# Fitting a Helical Minibinder to Calmodulin-like Protein 3

How does a small protein cover an oily surface that is bordered by charges? Calmodulin-like protein 3 posed that problem with a largely helical site, where methionines, leucines and phenylalanines lay among glutamates and lysines. We will follow variants of a 92-residue minibinder, comparing each with the parent sequence, meaning the best design up to that point. All structures and binding outcomes here were computed, not measured.

The target sequence: MADKLTEAQIEEFKEAFSLFDKDGDGAITTKELGTVMRSLGQNPTEAELQDMIKEIDRDGSGTIDFPEFLTMMAKKMKDSDSEEEIREAFRVFDKEGNGFICAAELRHVMTNLGEKLTDEEVDEMIREADLGGDGQINYEELVQIMLLK

The starting binder: PPLSPEEKRRQRRKLVTKKITLFMILITGLIEYVREEPTPEELQRVKNLIEVIEDKIEELEEMAKEEPDLQERLKKVRERLNRLERKVEALQ

Here is the predicted structure of the unmutated complex.
């Protein structure tokens, strides 16, 4: 349960949420979600917001109560903490320290350990990772993709 | 106009598929990279990364719960993660 929020974080989120709970009924509109998150220093993309709304507002009410908001924020904060760890893991493969992994070298590693992967599977995986198609894998882009919902 | 429900499902599946591939690459690289004699600090960092990866794989499994082919790919990812875990345990 490394994704639990501290009491200070919960109070901070409650204060921000309460500013948009106009009727004091414990709910905000889905239209207000982005504004609440930005007041908390988050910068979700429109795609991220739509995904969050879809997961939270399954009944189509157009509203979000605080428990739902808190659950979503706990997940978002855990994803943000994970970003740096994943980036550090990819940086291990960046032998030149230039932000890139050589696709040919990655292919070699994948093939040597891929007893259950066919050459075609490895080719497809490398192709998916090499977003620029130039044999230089920009792992900052991969980190961002891995964290997108 | 907003995307249809079918178009949204297709885009989500494409993203999930790509994430599964990227986690397979990450795990495979970690297996190759973990040294025969890691420092305690290196070993602890790999353990922490395994927990992050496990959490993300659980999310992908939920997102792909109605996609049998993606579930099969995730099974392969978990087999690789288990191999990494066993290597780390053996090095403690």
């Amino acid at each position: 349960m490394a994704d639990k929020l501290t009491e200070a974080q919960i109070e901070e989120f409650k204060e921000a949420f309460s500013l948009f709970d106009k009727d004091g009924d414990g709910a905000i509109t889905t239209k207000e979600l982005g504004t609440v998150m930005r007041s908390l220093g988050q910068n979700p993309t429109e795609a991220e917001l739509q995904d969050m709304i879809k997961e939270i507002d399954r009944d189509g009410s157009g509203t979000i109560d605080f428990p739902e908001f808190l659950t979503m924020m706990a997940k978002k904060m855990k994803d943000s903490d994970s970003e740096e760890e994943i980036r550090e893991a990819f940086r291990v493969f960046d032998k030149e320290g230039n932000g890139f992994i050589c696709a040919a070298e990655l292919r070699h590693v994948m093939t040597n350990l891929g007893e259950k992967l066919t050459d075609e599977e490895v080719d497809e995986m490398i192709r998916e990772a090499d977003l620029g198609g130039d044999g230089q894998i920009n792992y900052e882009e991969l980190v961002q993709i891995m964290l997108l919902k | 106009p907003p995307l249809s429900p079918e178009e949204k499902r297709r885009q989500r599946r494409k993203l999930v598929t790509k994430k599964i591939t990227l986690f397979m690459i990450l795990i495979t690289g970690l297996i190759e990279y973990v040294r025969e004699e890691p420092t305690p600090e290196e070993l602890q960092r790999v353990k922490n990364l395994i927990e992050v990866i496990e959490d993300k794989i659980e999310e992908l499994e939920e997102m792909a719960k109605e996609e049998p082919d993606l579930q099969e790919r995730l099974k392969k990812v978990r087999e690789r993660l288990n191999r990494l875990e066993r290597k780390v345990e053996a090095l403690q």

In the starting model, binder helix 1 supplied most of the nonpolar contacts. Helix 2 ran beside target Lys78 through Glu85, and helix 3 contributed a salt bridge.

## 1. Asp55Ser and Lys56Arg

The first variant combined Asp55Ser and Lys56Arg in helix 2, and was predicted to be harmless. Salt bridges to target Lys78 and Asp79 disappeared: the serine found no stable partner, and the arginine only grazed target Asp79 and Leu147. Those bridges apparently mattered little. With nothing gained, the parent sequence stayed.

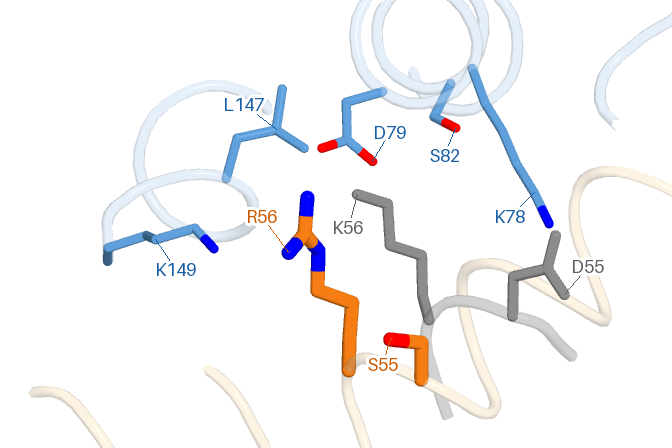
Asp55Ser and Lys56Arg, with old side chains in gray, new ones in orange, and target residues including Lys78, Asp79 and Leu147 in blue. Only one of the repeated predictions is pictured each time, with dashes for its possible hydrogen bonds; the description keeps to bonds found in a majority of the models.

## 2. Leu22Ile and Ile53Leu

With Leu22Ile in helix 1 and Ile53Leu in helix 2, the modelled interface improved. Position 22 gave up target Ala129 but kept Leu142, Ile145 and Met146, while position 53 newly brushed target Met146. Moving a methyl branch may have refined the fit, although the contacts offered no clear explanation. Both substitutions were carried forward.

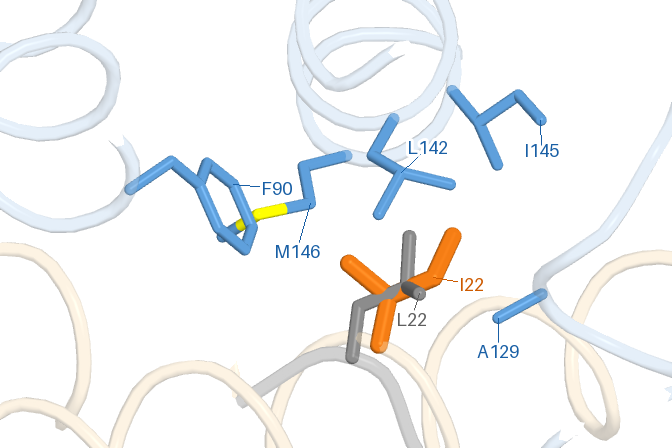
Leu22Ile among target Phe90, Ala129, Leu142, Ile145 and Met146.

## 3. Glu32Asp and Tyr33Phe

Glu32Asp and Tyr33Phe, neighbors in helix 1, came out level by the score and were not kept. The shorter acid still met target Val109 and added Leu113, and the ring stayed on target Val92. Although contacts elsewhere rearranged, the tyrosine hydroxyl seemed dispensable.

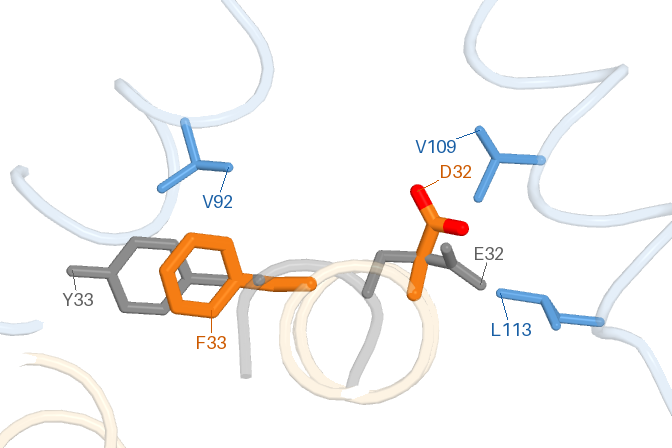
Glu32Asp and Tyr33Phe beside target Val92, Val109 and Leu113.

## 4. Thr21Arg and Tyr33Glu

The helix 1 pair Thr21Arg and Tyr33Glu was computed to be unfavorable. The threonine had rested on target Met125 and hydrogen-bonded to Glu128. Arginine left the methionine and formed salt bridges with target Glu124 and Glu128, while the new glutamate paired with target Lys95 and lay against Val92 and Phe93. Stripping water from these charges may have cost more than the bridges repaid.

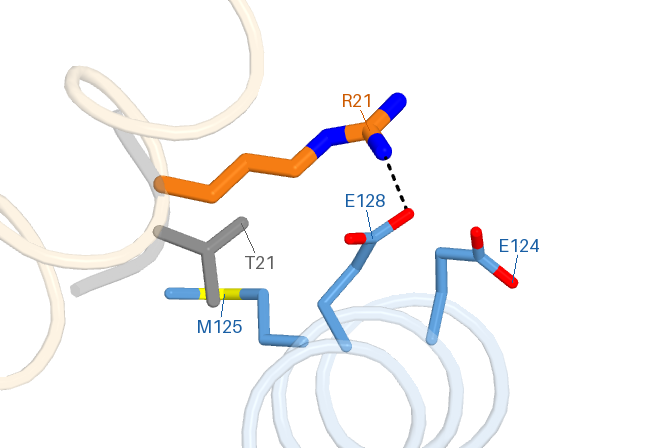
Thr21Arg with target Glu124, Met125 and Glu128.

## 5. Thr21Arg and Arg83Glu

Combined with Arg83Glu in helix 3, Thr21Arg gave a variant that was inferior by the score. The binder shifted, and position 21 kept target Met125 but lost Glu128. Position 83 lost its hydrogen bond to the backbone of target Leu113. Suspicion fell on binder Arg21, shared with the previous variant, though it was never tested alone.

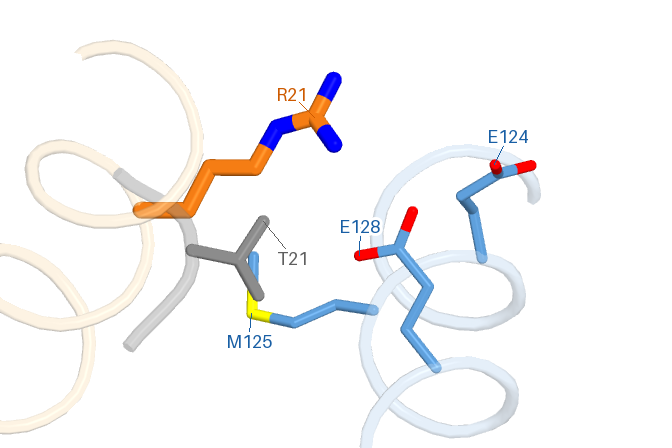
Thr21Arg near target Met125 and the acids Glu124 and Glu128.

## 6. Lys19Ile and Ile25Lys

Lys19Ile and Ile25Lys, both in helix 1, were predicted to be severely harmful together. The binder could no longer be placed reliably. In the parent sequence, Lys19 hydrogen-bonded to the backbone of target Leu148, and Ile25 sat against target Leu106. Losing that bond, burying a charge among nonpolar residues, or both could have been responsible.

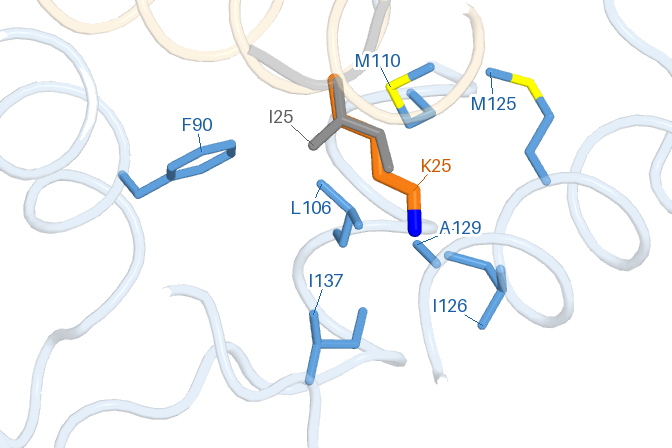
Ile25Lys laid onto the parent's pose, amid target residues including Phe90, Leu106, Met110 and Met125.

## 7. Thr28Asp and Arg45Lys

After Thr28Asp in helix 1 and Arg45Lys in helix 2, the modelled interface deteriorated. The binder moved, and position 28 retained target Leu113 but lost Met110. Lysine scarcely reached target Glu85, the arginine's former salt-bridge partner. A carboxylate probably suited the oily patch poorly, but the two effects could not be separated.

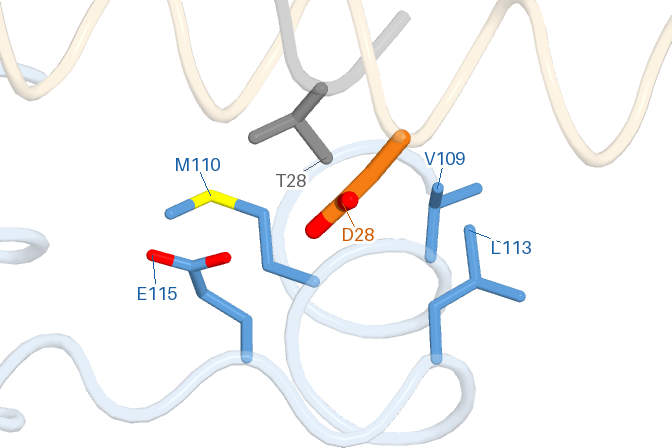
Thr28Asp next to target Val109, Met110, Leu113 and Glu115.

## 8. Lys19Gln and Thr21Val

Lys19Gln with Thr21Val was computed to be neutral, so the parent sequence stood. Glutamine preserved the hydrogen bond to the backbone of target Leu148 and added one to Ile145. Valine could not hydrogen-bond to target Glu128, but lay against it, Glu124 and Met125. This suggested that an uncharged donor could serve at position 19.

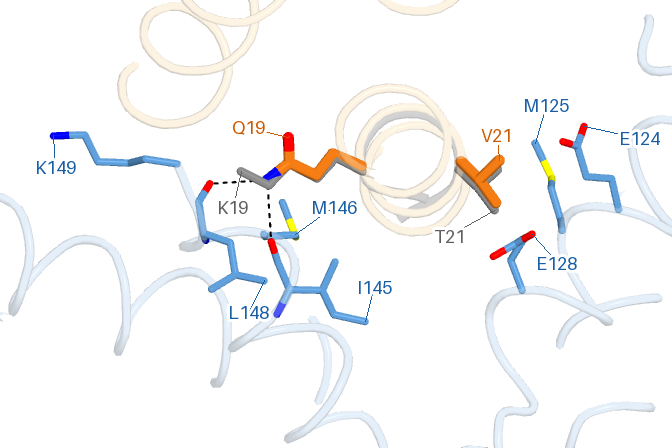
Lys19Gln and Thr21Val with target residues including Met125, Glu128, Ile145 and Leu148.

## 9. Leu30Ser and Arg45Val

The variant carrying Leu30Ser in helix 1 and Arg45Val in helix 2 was superior by the score. Position 30 withdrew from target Ala89, while position 45 traded its salt bridge with target Glu85 for packing against Glu88 and Ala89. Binder Leu49 also reached that alanine, and binder Asn48 met target Glu85. Smaller side chains may have let helix 2 settle more snugly. Both joined the parent sequence.

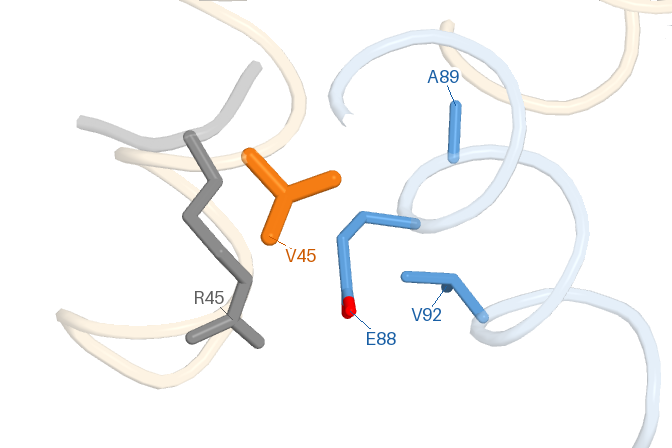
Arg45Val beside target Glu88, Ala89 and Val92, with the earlier binder laid onto the variant's pose.

## 10. Lys19Ile and Thr21Ala

Pairing Lys19Ile with Thr21Ala was predicted to be harmful. Isoleucine touched target Ile145 and Leu148, but lost Met146 and could not donate the lysine's hydrogen bond to the target backbone. Alanine still met target Met125 and added Glu128. The missing bond was thus a plausible cause, though not an isolated one.

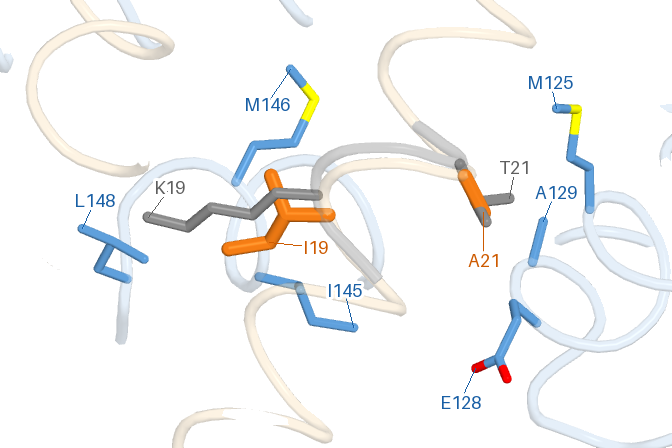
Lys19Ile and Thr21Ala near target residues including Met125, Glu128, Ile145 and Leu148.

## 11. Arg35Asn and Arg83Asn

Arg35Asn in helix 1 and Arg83Asn in helix 3 left the score essentially unchanged, and neither was retained. Position 35 only skimmed target Leu113 with either side chain. Position 83 lost a salt bridge to target Glu115, apparently another expendable charge pair.

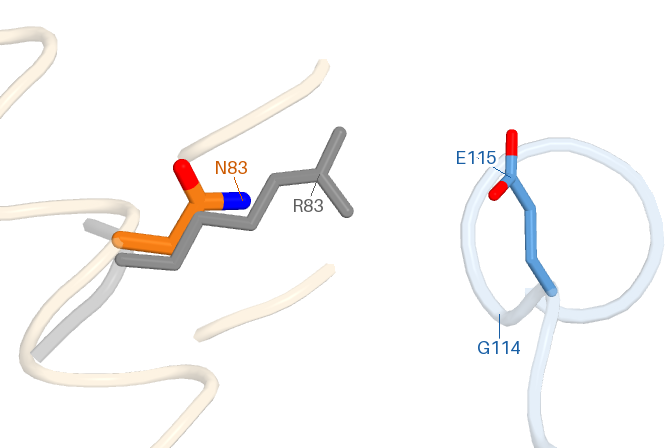
Arg83Asn beside target Gly114 and Glu115.

## 12. Lys19Val and Val45Trp

Together, Lys19Val and Val45Trp were computed to be strongly unfavorable. No trustworthy arrangement of the complex emerged, so there were no new contacts to read. Valine lacked the lysine's donor for target Leu148, and tryptophan might have crowded target Glu88 and Ala89, but either explanation was conjecture.

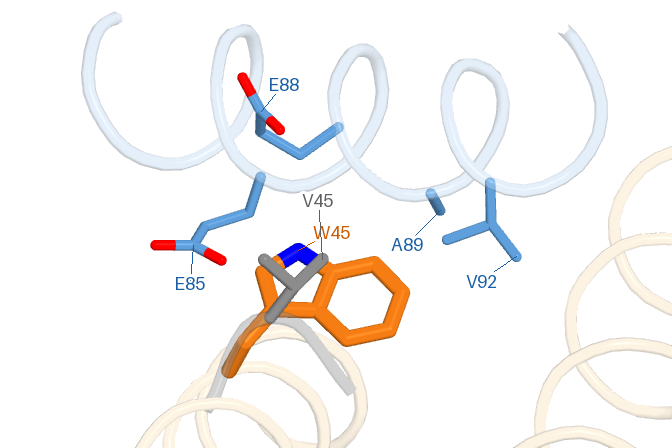
Val45Trp with target Glu85, Glu88, Ala89 and Val92.

## 13. Leu26Val and Asn48Tyr

With Leu26Val in helix 1 and Asn48Tyr in helix 2, the modelled interface deteriorated sharply. Position 26 still touched target Phe90. Tyrosine kept target Glu85, reached Ala2 and hydrogen-bonded to the backbone of Lys78, yet binder Val45 and Leu49 both came off target Ala89. The ring may have displaced helix 2, or valine may have underfilled the leucine's space.

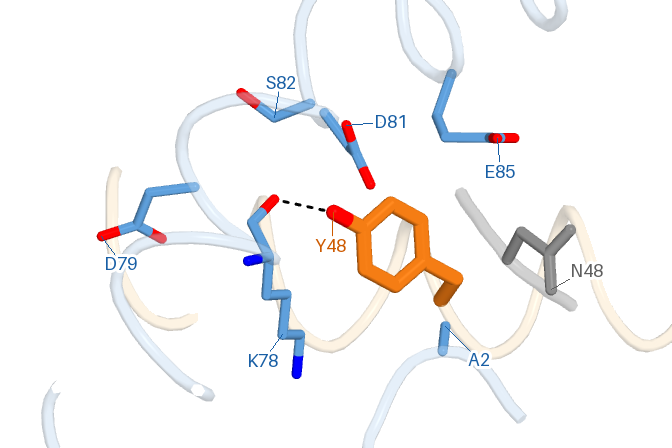
Asn48Tyr among target residues including Ala2, Lys78 and Glu85.

## 14. Leu15Met and Ile22Met

The helix 1 substitutions Leu15Met and Ile22Met produced a variant far inferior by the score. Its position on the target was uncertain. Previously, binder Leu15 had covered target Leu148, and binder Ile22 had nestled among target Phe90, Leu142, Ile145 and Met146. Since methionine is also nonpolar, branching and shape probably mattered at one or both positions.

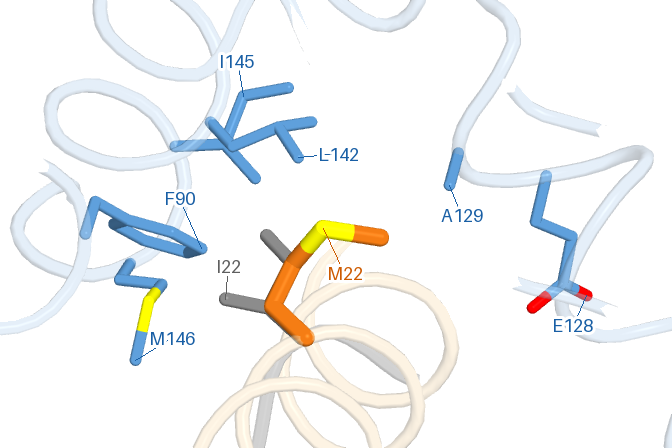
Ile22Met amid target residues including Phe90, Leu142, Ile145 and Met146.

## 15. Gly29Trp and Val45Trp

Gly29Trp in helix 1 and Val45Trp in helix 2 were predicted to be harmless, though without benefit, and were not adopted. Where glycine had made little contact, tryptophan reached target Phe93, Ile101, Leu106 and Val109, and position 45 added target Val92. Losses elsewhere, including binder Ile25 against target Met110, may have offset this. Tolerance of Trp45 here pointed tentatively toward Lys19Val as the trouble in variant 12.

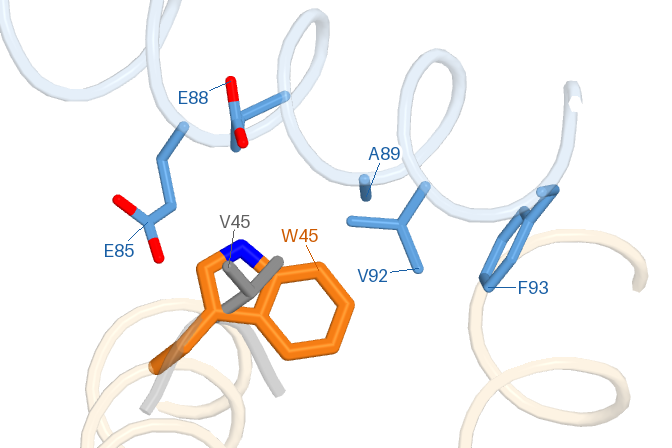
Val45Trp alongside target Glu85, Glu88, Ala89, Val92 and Phe93.

## 16. Tyr33Val and Arg83Glu

The combination of Tyr33Val and Arg83Glu was predicted to be helpful, and both entered the parent sequence. Valine kept target Val92 and added Phe93, while binder Leu26 gained target Ile86 and binder Glu42 gained target Val92. Position 83 exchanged its salt bridge with target Glu115 for a close approach of like charges. Better nonpolar packing plausibly outweighed that repulsion, although neither substitution was tested separately.

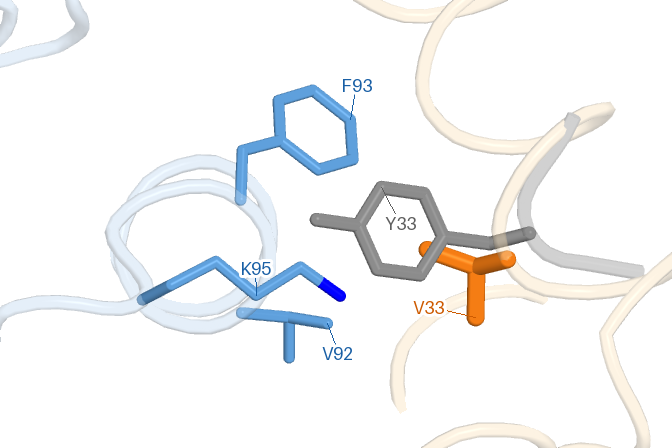
Tyr33Val beside target Val92, Phe93 and Lys95.

## 17. Ile31Thr and Glu32Lys

Ile31Thr and Glu32Lys in helix 1 were computed to make little difference, leaving the parent sequence in place. Position 31 lost only a glancing contact with target Leu113. Position 32 lay against target Val109 and Leu113 with either charge, suggesting that its methylene groups did the work.

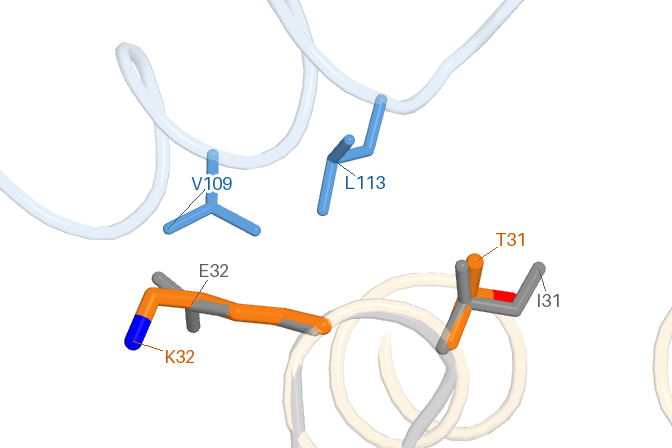
Ile31Thr and Glu32Lys near target Val109 and Leu113.

## 18. Lys19Met and Leu49His

Lys19Met in helix 1 with Leu49His in helix 2 was computed to be highly unfavorable. The prediction yielded no dependable binding geometry. Methionine could not reproduce the lysine's hydrogen bonds to the backbone of target Met146 and Leu148, and a polar ring replaced the leucine that had covered target Ile86 and Ala89. Either change could have contributed.

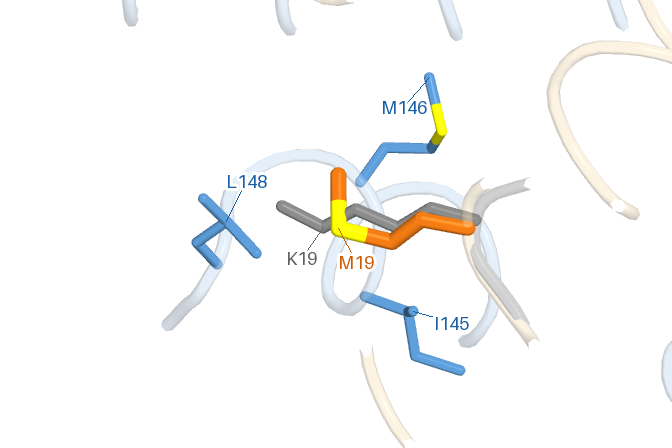
Lys19Met with target Ile145, Met146 and Leu148.

## What the target asked of a binder

The best design was variant 16, far superior to the start by the score and with a confidently predicted interface. It carried Leu22Ile, Leu30Ser, Tyr33Val, Arg45Val, Ile53Leu and Arg83Glu.

Its sequence: PPLSPEEKRRQRRKLVTKKITIFMILITGSIEVVREEPTPEELQVVKNLIEVLEDKIEELEEMAKEEPDLQERLKKVRERLNELERKVEALQ

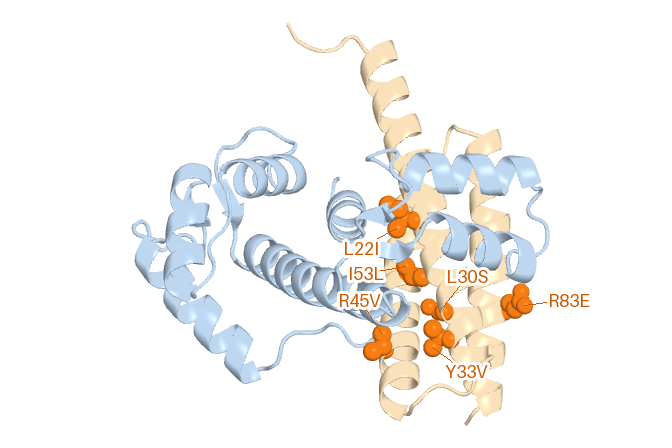
The whole final complex, with the target in pale blue, the binder in pale orange, and side chains that differ from the start as orange spheres.

The predictions favored a nonpolar face rich in branched side chains of moderate size. On helix 1, Leu15 met target Leu148; Ile22 met target Leu142, Ile145 and Met146; Ile25 met target Leu106 and Met110; Leu26 met target Ile86 and Phe90; and Val33 met target Val92 and Phe93. On helix 2, Val45 and Leu49 covered the surface around target Ala89.

They also favored a hydrogen-bond donor, lysine or glutamine, at binder position 19, facing the target backbone at Leu148. Every variant with a nonpolar residue there fared worse, though each had a second substitution. Small uncharged residues such as threonine suited binder positions 21 and 28, whereas salt bridges from positions 45, 55, 56 and 83 appeared optional.

As far as paired substitutions could show, the things to avoid in the binder were charges at 21, 25 and 28, a polar ring at 49, methionines at 15 and 22 together, and a shortened 26 combined with a bulky 48. Overall, the predictions favored well-fitted nonpolar packing and a hydrogen bond to the target backbone over added bulk or extra charge pairs.